# Designing a minibinder against RaiA

The target is the ribosome-associated translation inhibitor RaiA from Catellatospora.

Target sequence: MTSPVLADHPVQVRTYGRVPAELISYAARKVEVVLRHAPAPVLLVRIKLSHDRGAAPSEACVRVDVDVNGADVHVRAAAPTLIEAVDLMQRRLRARVQRVHRR

Starting binder sequence: MKVELKIAFDNQELYLTRDDIKDLEAFLLFSPFLIFIFNGKGGAYPEEAFAALKKAKTDEERKEAIKKLVEEILKKNGIKDVEVEFEEIN

Predicted starting complex, target first:
Amino acid sequence: MTSPVLADHPVQVRTYGRVPAELISYAARKVEVVLRHAPAPVLLVRIKLSHDRGAAPSEACVRVDVDVNGADVHVRAAAPTLIEAVDLMQRRLRARVQRVHRR
Amino acid sequence: MKVELKIAFDNQELYLTRDDIKDLEAFLLFSPFLIFIFNGKGGAYPEEAFAALKKAKTDEERKEAIKKLVEEILKKNGIKDVEVEFEEIN
């Protein structure tokens, strides 16, 4: 079956740094699980995954921007691993999507 | 020099940013990247595109070979209207 990255609505995924391929699919699937229950049509999803290897202590970061019928939902999460960051992002995204008021 | 590959199809856009062209090549060749994208669809990789990649002598030839490889894999898996391009990085 087609993965969540190949979803029916517009999806942009951007990666930076040491992001394994399976984490891209994982993040997209976690986002899609939330958006399946959105209270209005999803017009665009933007996902950014990063795990920078700079001089400072590195950590994984996930940012998600969703347009729910004109209402912008923005979520970010950071954690020592991408899996943890994605799971935290999903929890936060679910909470905020449930509060979206349509116009 | 960092590189970013844009893969666009249907209403989806995927941007892969890697440390250099060879890192991107290794990611595409030795990672099950496209298998994860297609959720376990295991297609044969196009041998002609692999051969072109191995024959590339310049970064420009390598970029062109990578674009063709990704395009052919997606098209062989039924994806139409594929656009694969390297993006400028600030």

Every structure here is computed, and all statements about binding are inferred from those predictions, not from measurements.

## The binder's first strand and second helix

What happens when the binder's glutamate 4 is changed to aspartate and isoleucine 37 to leucine?

Result: The pair is predicted to weaken binding, so the starting sequence remains the working design. Glu4 forms a salt bridge with target Arg14, and Ile37 a backbone hydrogen bond with target Ser3. The variant has no reliable pose. Aspartate may be too short for the bridge, but neither substitution is tested alone.

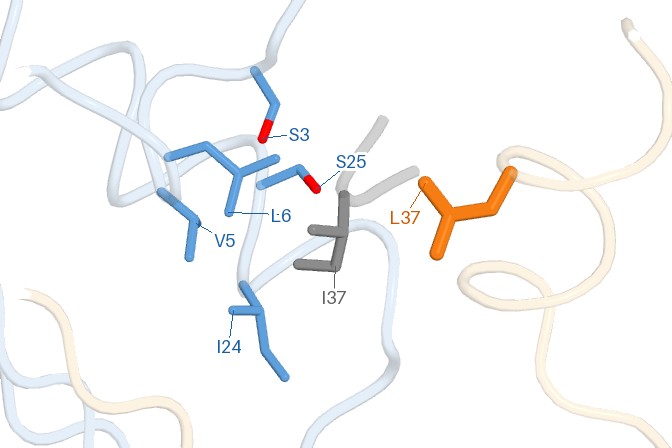
Isoleucine 37 to leucine, overlaid on the earlier pose near target Ser3, Val5 and Ile24, with the old side chain gray, the new one orange and target residues blue. Only one of the repeated predictions is pictured each time, with dashes for its possible hydrogen bonds; only those that persist from model to model count as bonds in the text.

How does the binder fare with phenylalanine 36 to tyrosine and asparagine 39 to threonine?

Result: This design is predicted to bind more weakly and is dropped. Phe36 rests against target Ala21 and Glu22, while Asn39 only grazes the target's N-terminus. An added hydroxyl might suit the Ala21 surface poorly, though the new pose is too uncertain to tell.

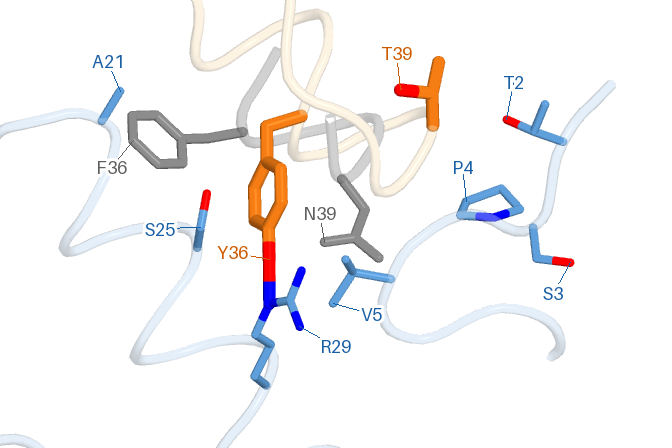
Phenylalanine 36 to tyrosine and asparagine 39 to threonine, with target Thr2, Ser3, Ala21 and Ser25.

## The pairing strand and its neighbors

What does arginine 18 to glutamine do on its own?

Result: It is predicted to be damaging and is not kept. At the end of the binder's second strand, Arg18 hydrogen-bonds to the backbone of target Gly17. With the shorter, neutral glutamine, no dependable complex emerges, suggesting that reach or charge matters in this version of the binder.

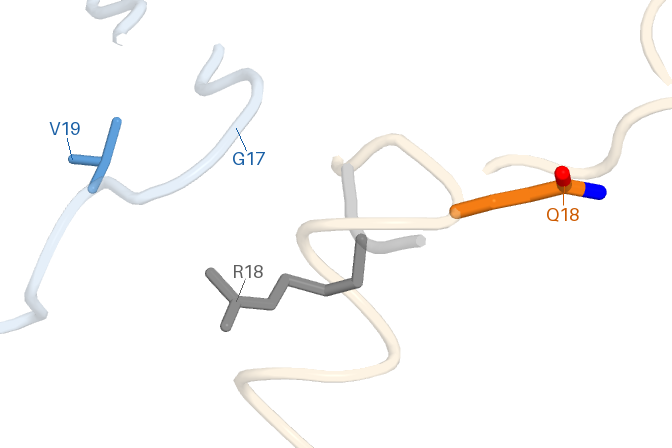
Arginine 18 to glutamine, overlaid on the earlier pose beside target Gly17 and Val19.

What follows from glutamate 13 to aspartate, threonine 17 to phenylalanine and phenylalanine 36 to isoleucine?

Result: Predicted binding weakens, and the working design stands. Binder Glu13 pairs backbone to backbone with target Val11 and Val13, and binder Thr17 with target Thr15. Aspartate generally favors strands less than glutamate, but without a credible pose, that effect cannot be separated from new bulk at 17 or loss of the ring at 36.

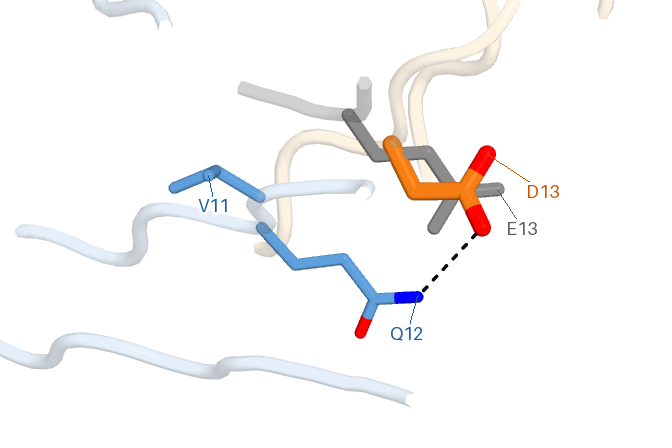
Glutamate 13 to aspartate, with target Val11 and Gln12.

How do phenylalanine 9 to tryptophan, leucine 14 to phenylalanine and arginine 18 to alanine act together?

Result: They are predicted to weaken binding and are discarded. Binder Phe9 has no lasting target contact, whereas Leu14 lies against target Val13. Crowding there, or losing the side-chain bond to target Gly17, could explain why the variant's placement is unresolved.

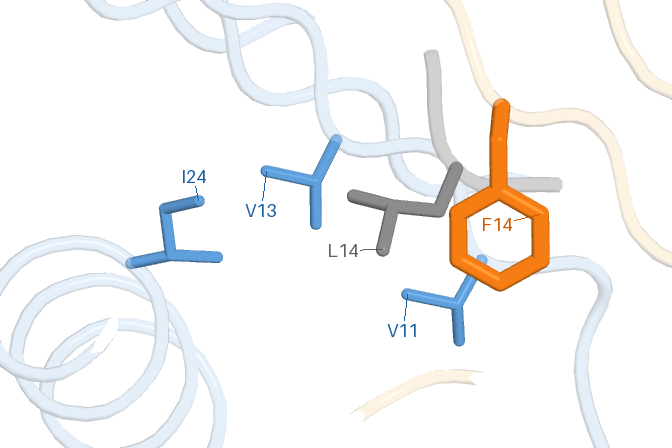
Leucine 14 to phenylalanine, with target Val11, Val13 and Ile24.

What about glutamate 13 to phenylalanine, phenylalanine 27 to isoleucine and phenylalanine 33 to valine?

Result: The combination is predicted to be damaging and is set aside. Binder Glu13 hydrogen-bonds to target Gln12, which a phenylalanine side chain cannot do. The helical Phe27 and Phe33 both cover target Ala21, and smaller residues may leave gaps, although no trustworthy pose confirms this.

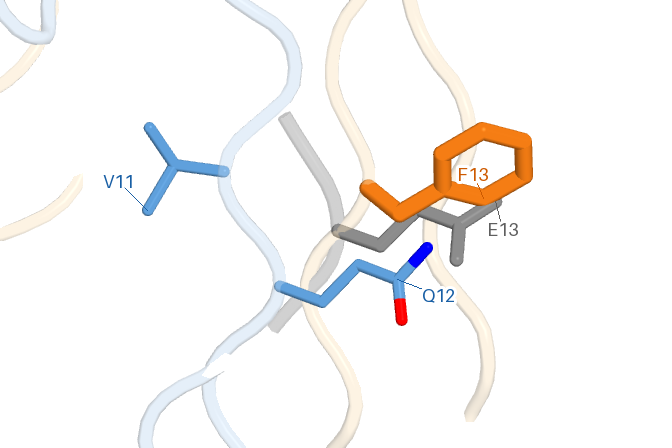
Glutamate 13 to phenylalanine, with target Val11 and Gln12.

What is the effect of tyrosine 15 to histidine, phenylalanine 27 to asparagine and phenylalanine 36 to methionine?

Result: Weaker binding is predicted, so none is retained. Binder Tyr15 pairs with target Val13 and Thr15 and leans on target Arg14. All three substitutions replace large rings, plausibly reducing packing there and around target Ala21, but the variant's docking is uncertain.

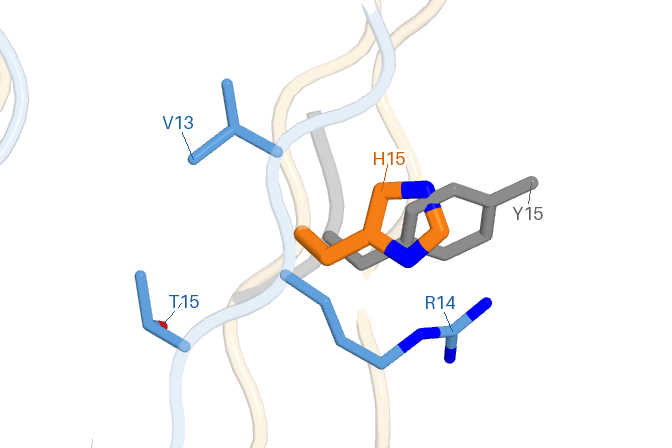
Tyrosine 15 to histidine, overlaid on the earlier pose with target Val13, Arg14 and Thr15.

## The flanks of the strand pair

How does a design with lysine 2 to threonine, asparagine 11 to lysine and phenylalanine 36 to methionine compare?

Result: It is predicted to weaken binding and goes no further. Binder Lys2 hydrogen-bonds to and lies along target Tyr16, while binder Asn11 touches target Pro10 and pairs with target Val11. Both ends of the paired region change along with the helix, and no convincing pose identifies the cause.

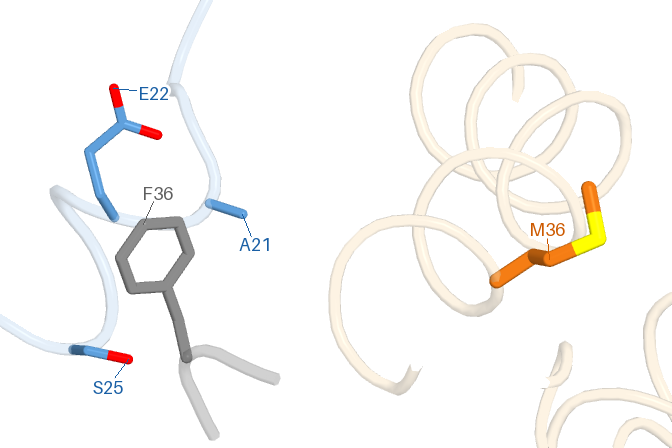
Phenylalanine 36 to methionine, overlaid on the earlier pose with target Ala21, Glu22 and Ser25.

What does glutamate 4 to tyrosine do alone?

Result: This substitution is predicted to be damaging, and glutamate stays. Neutral tyrosine cannot form the salt bridge with target Arg14, and the complex is no longer modelled with confidence. The charge pair probably helps position the binder.

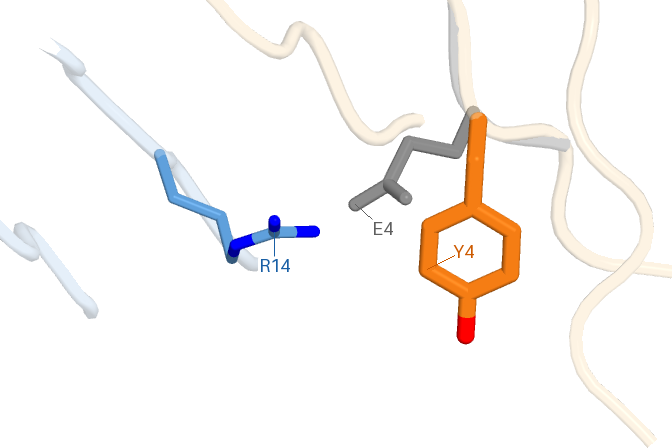
Glutamate 4 to tyrosine, overlaid on the earlier pose beside target Arg14.

## The strand and the first helix

What comes of phenylalanine 9 to leucine, glutamate 13 to leucine and leucine 14 to phenylalanine?

Result: The set is predicted to weaken binding and is dropped. Leucine at 13 cannot hydrogen-bond to target Gln12 through its side chain, and a ring at 14 may again crowd target Val13. Both explanations are tentative because the pose is unreliable.

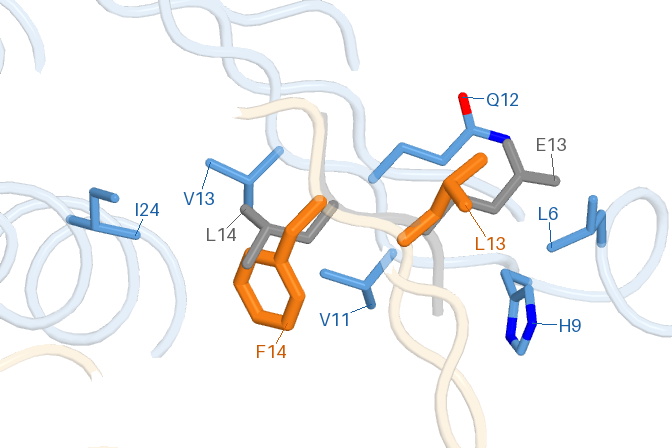
Glutamate 13 to leucine and leucine 14 to phenylalanine, with target Val11, Gln12, Val13 and Ile24.

How does the binder respond to glutamine 12 to phenylalanine, phenylalanine 27 to tyrosine and serine 31 to glutamate?

Result: These are predicted to strengthen binding, and all three enter the working design. Binder Gln12 lay against target Val5 and Val11, whereas Phe12 meets target Val13, a nonpolar partner suited to its ring. Tyr27 trades packing on target Ala21 for a hydrogen bond to the target's Val19 backbone, presumably through its hydroxyl. Ser31 skimmed target Ala21, and Glu31 has no persistent contact here.

Nearby, binder Pro32 gains packing on target Glu22 as Phe36 loses it, and Phe33 leaves target Ile24. The credit belongs to the set as a whole.

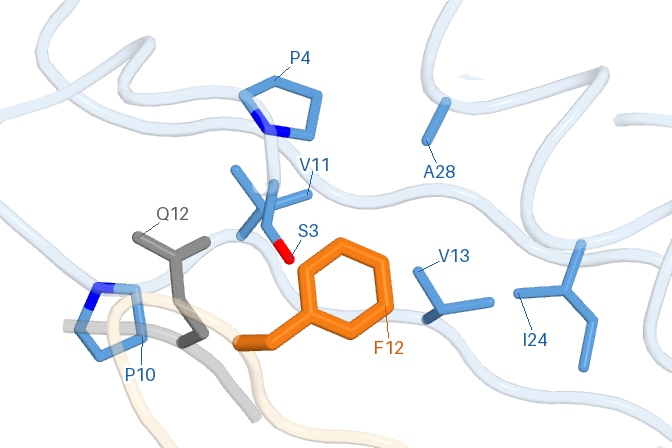
Glutamine 12 to phenylalanine, with target Pro4, Val11, Val13 and Ile24.

## The loops around the interface

What does asparagine 39 to histidine change?

Result: It is predicted to be tolerated, with no clear gain, and is not adopted. Neither loop residue holds a steady target contact. A salt bridge between binder Asp23 and target Arg53 disappears without evident cost.

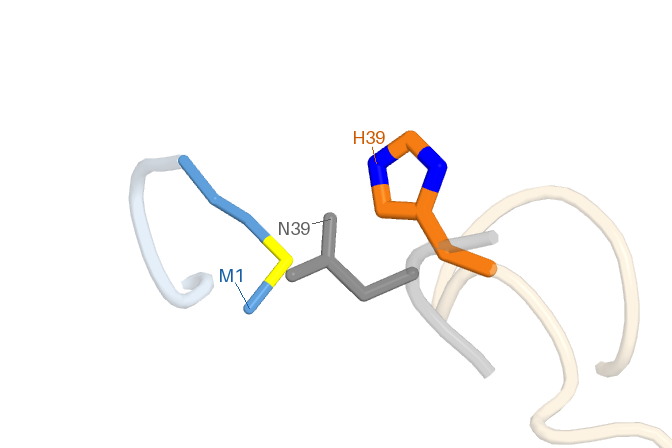
Asparagine 39 to histidine, with target Met1.

What happens with asparagine 11 to serine, arginine 18 to glutamine and tyrosine 27 to aspartate?

Result: Binding is predicted to weaken greatly, and the working design is unchanged. These binder positions bond to the backbones of target Val11, Gly17 and Val19, respectively. Aspartate lacks both tyrosine's reach and its donor hydroxyl, which may contribute, but no reliable pose is available to show it.

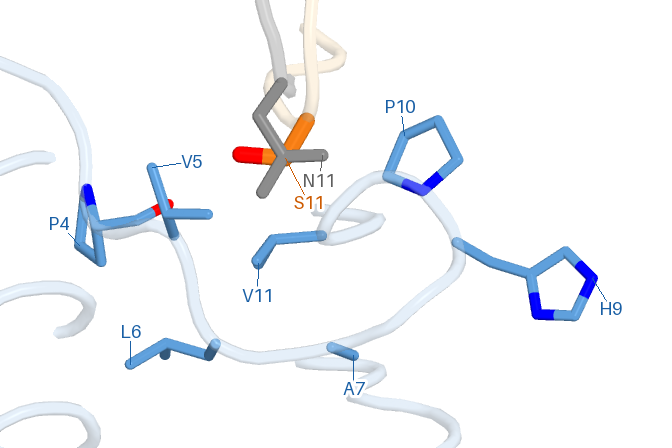
Asparagine 11 to serine, overlaid on the earlier pose with target Ala7, His9, Pro10 and Val11.

How do aspartate 19 to tyrosine, glutamate 31 to lysine and asparagine 39 to threonine fare?

Result: The trio is predicted to be highly damaging and is discarded. Binder Asp19 hydrogen-bonds to target Tyr16 and forms a salt bridge with target Arg53, while the other two positions lack stable contacts. The variant cannot be placed confidently. Removing negative charge and adding positive charge may be unfavorable beside the target's arginines.

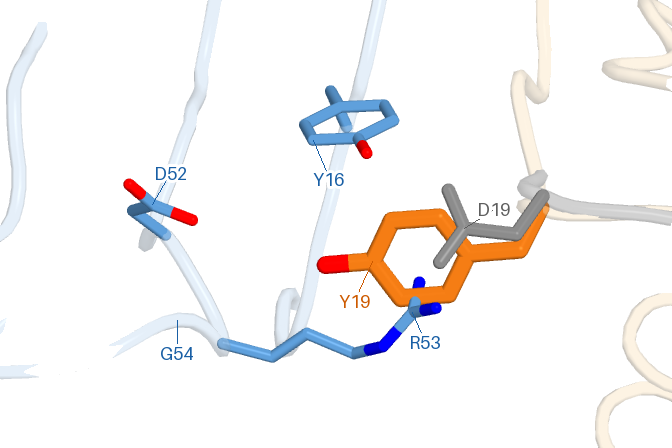
Aspartate 19 to tyrosine, with target Tyr16 and Arg53.

## The strand beside target Arg14 to Gly17

What is the effect of threonine 17 to valine?

Result: Valine is predicted to be advantageous and joins the working design. Like threonine, it pairs with the backbone of target Thr15 and rests on target Tyr16. Swapping a hydroxyl for a methyl preserves the branched, strand-favoring shape and probably suits the neighboring ring better.

Elsewhere, binder Asn11 gains packing on target His9, and Phe36 replaces Pro32 against target Glu22. Binder Glu13 loses touch with target Pro10, and Phe36 with target Ser25.

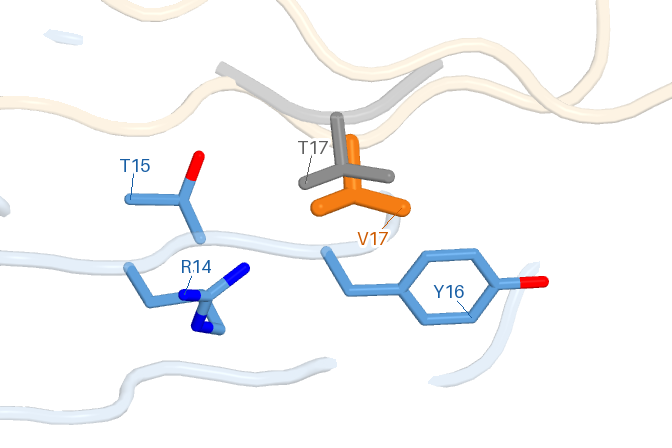
Threonine 17 to valine, with target Arg14, Thr15 and Tyr16.

What do arginine 18 to glutamine and leucine 34 to glycine do together?

Result: They are predicted to strengthen binding greatly, and both are carried forward. Binder Gln18 keeps the hydrogen bond to the target's Gly17 backbone and now also packs against that residue. Binder Val17 gains a backbone bond to target Gly17, Asp19 settles against target Tyr16, and Tyr27 against target Val19.

Position 34 has no steady target contact before or after, so any effect is probably indirect. Since glutamine 18 alone was predicted to harm the starting design, its value seems to depend on Gly34, the earlier substitutions, or both.

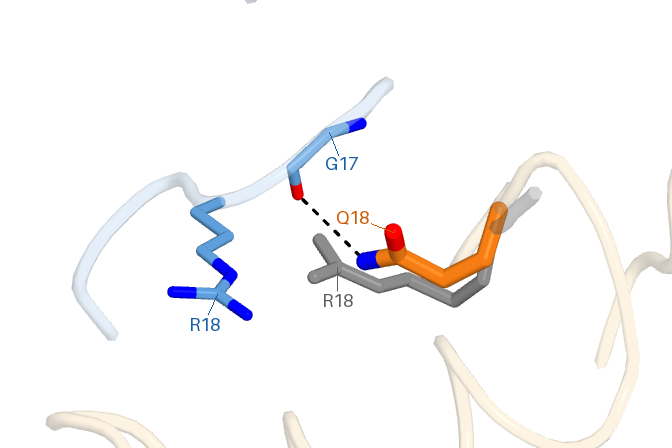
Arginine 18 to glutamine, with target Gly17 and Arg18.

What does tyrosine 15 to phenylalanine do?

Result: Predicted binding is essentially unchanged, and tyrosine stays. Binder Phe15 retains the pairing with target Val13 and Thr15 and the packing on target Arg14, so the hydroxyl appears dispensable.

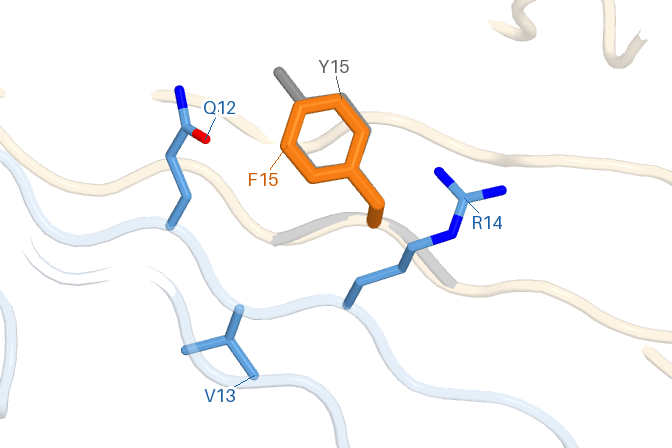
Tyrosine 15 to phenylalanine, with target Gln12, Val13 and Arg14.

And tyrosine 15 to phenylalanine with phenylalanine 50 to tyrosine?

Result: This pair is also predicted to be tolerated without benefit, and is not kept. Position 15 holds the same contacts, while position 50, in the binder's third helix, engages the target with neither ring.

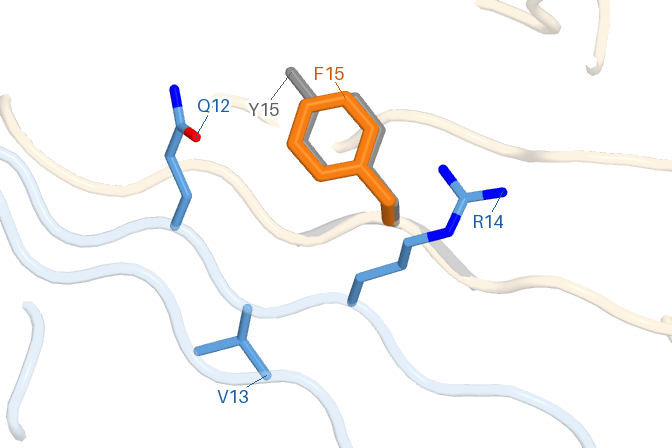
Tyrosine 15 to phenylalanine in this double substitution, with target Gln12, Val13 and Arg14.

## The helix over target Ala21

What follows from lysine 2 to tyrosine, phenylalanine 33 to leucine and phenylalanine 36 to glutamine?

Result: The design is predicted to weaken binding and is dropped. Binder Tyr2 lies on target Tyr16 as lysine did. Both phenylalanines covered target Ala21, but Leu33 only brushes it and Gln36 loses steady contact. Binder Glu13 regains target Pro10, while Asn11 and Phe12 lose packing on target His9 and Val5, respectively. Uncovering Ala21 is a plausible cause, though it is not isolated.

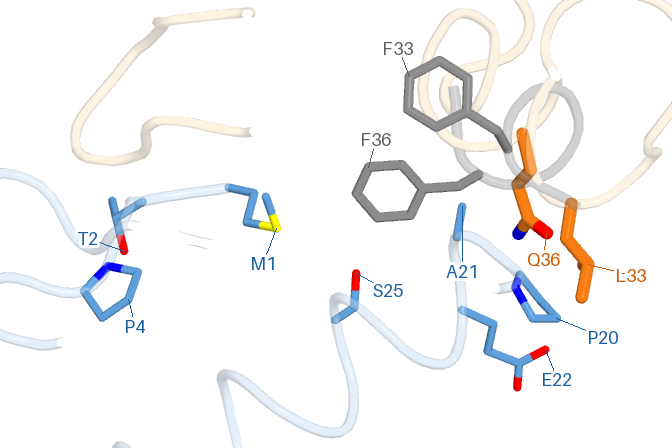
Phenylalanine 36 to glutamine and phenylalanine 33 to leucine, with target Pro20, Ala21, Glu22 and Ser25.

## What RaiA wants from a binder

The best design overall carries Phe12, Val17, Gln18, Tyr27, Glu31 and Gly34. It is predicted to bind far better than the start, with a confidently modelled interface.

Final binder sequence: MKVELKIAFDNFELYLVQDDIKDLEAYLLFEPFGIFIFNGKGGAYPEEAFAALKKAKTDEERKEAIKKLVEEILKKNGIKDVEVEFEEIN

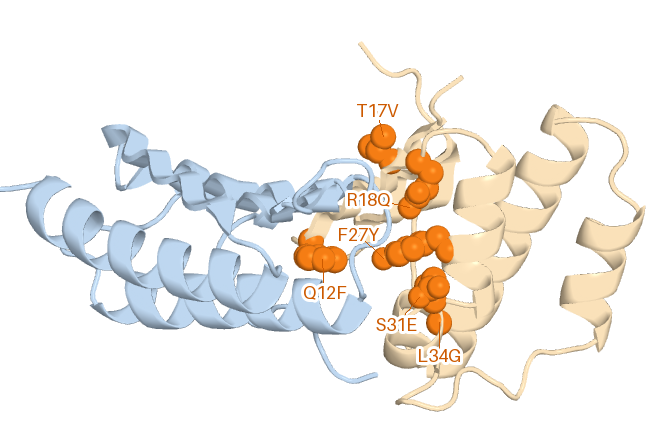
The whole final complex, with the target pale blue, the binder pale orange and side chains that differ from the start as orange spheres.

The predictions favor a binder strand whose residues 11, 13, 15 and 17 pair with the target backbone from Val11 to Gly17. On the binder, nonpolar side chains suit positions 12 and 14, where Phe12 covers target Pro4, Val5, Val11 and Val13, and Leu14 meets target Val13 and Ile24. Either tyrosine or phenylalanine serves at 15 against target Arg14, and valine is preferred to threonine at 17 beside target Tyr16. Binder Phe33 and Phe36 cover target Ala21.

Polar binder residues surround this packing. Glu4 and Glu31 form salt bridges with target Arg14 and Arg18, respectively. Glu13 hydrogen-bonds to target Gln12, Asp19 to target Tyr16, Gln18 to the target's Gly17 backbone, and Tyr27 to its Val19 backbone.

The predictions argue against replacing binder Glu4 with tyrosine, or introducing Gln18 without its accompanying substitutions. More tentatively, since these changes come only in groups, they disfavor enlarging Leu14, replacing Glu13 or Asp19, and removing the rings at binder positions 27, 33 and 36.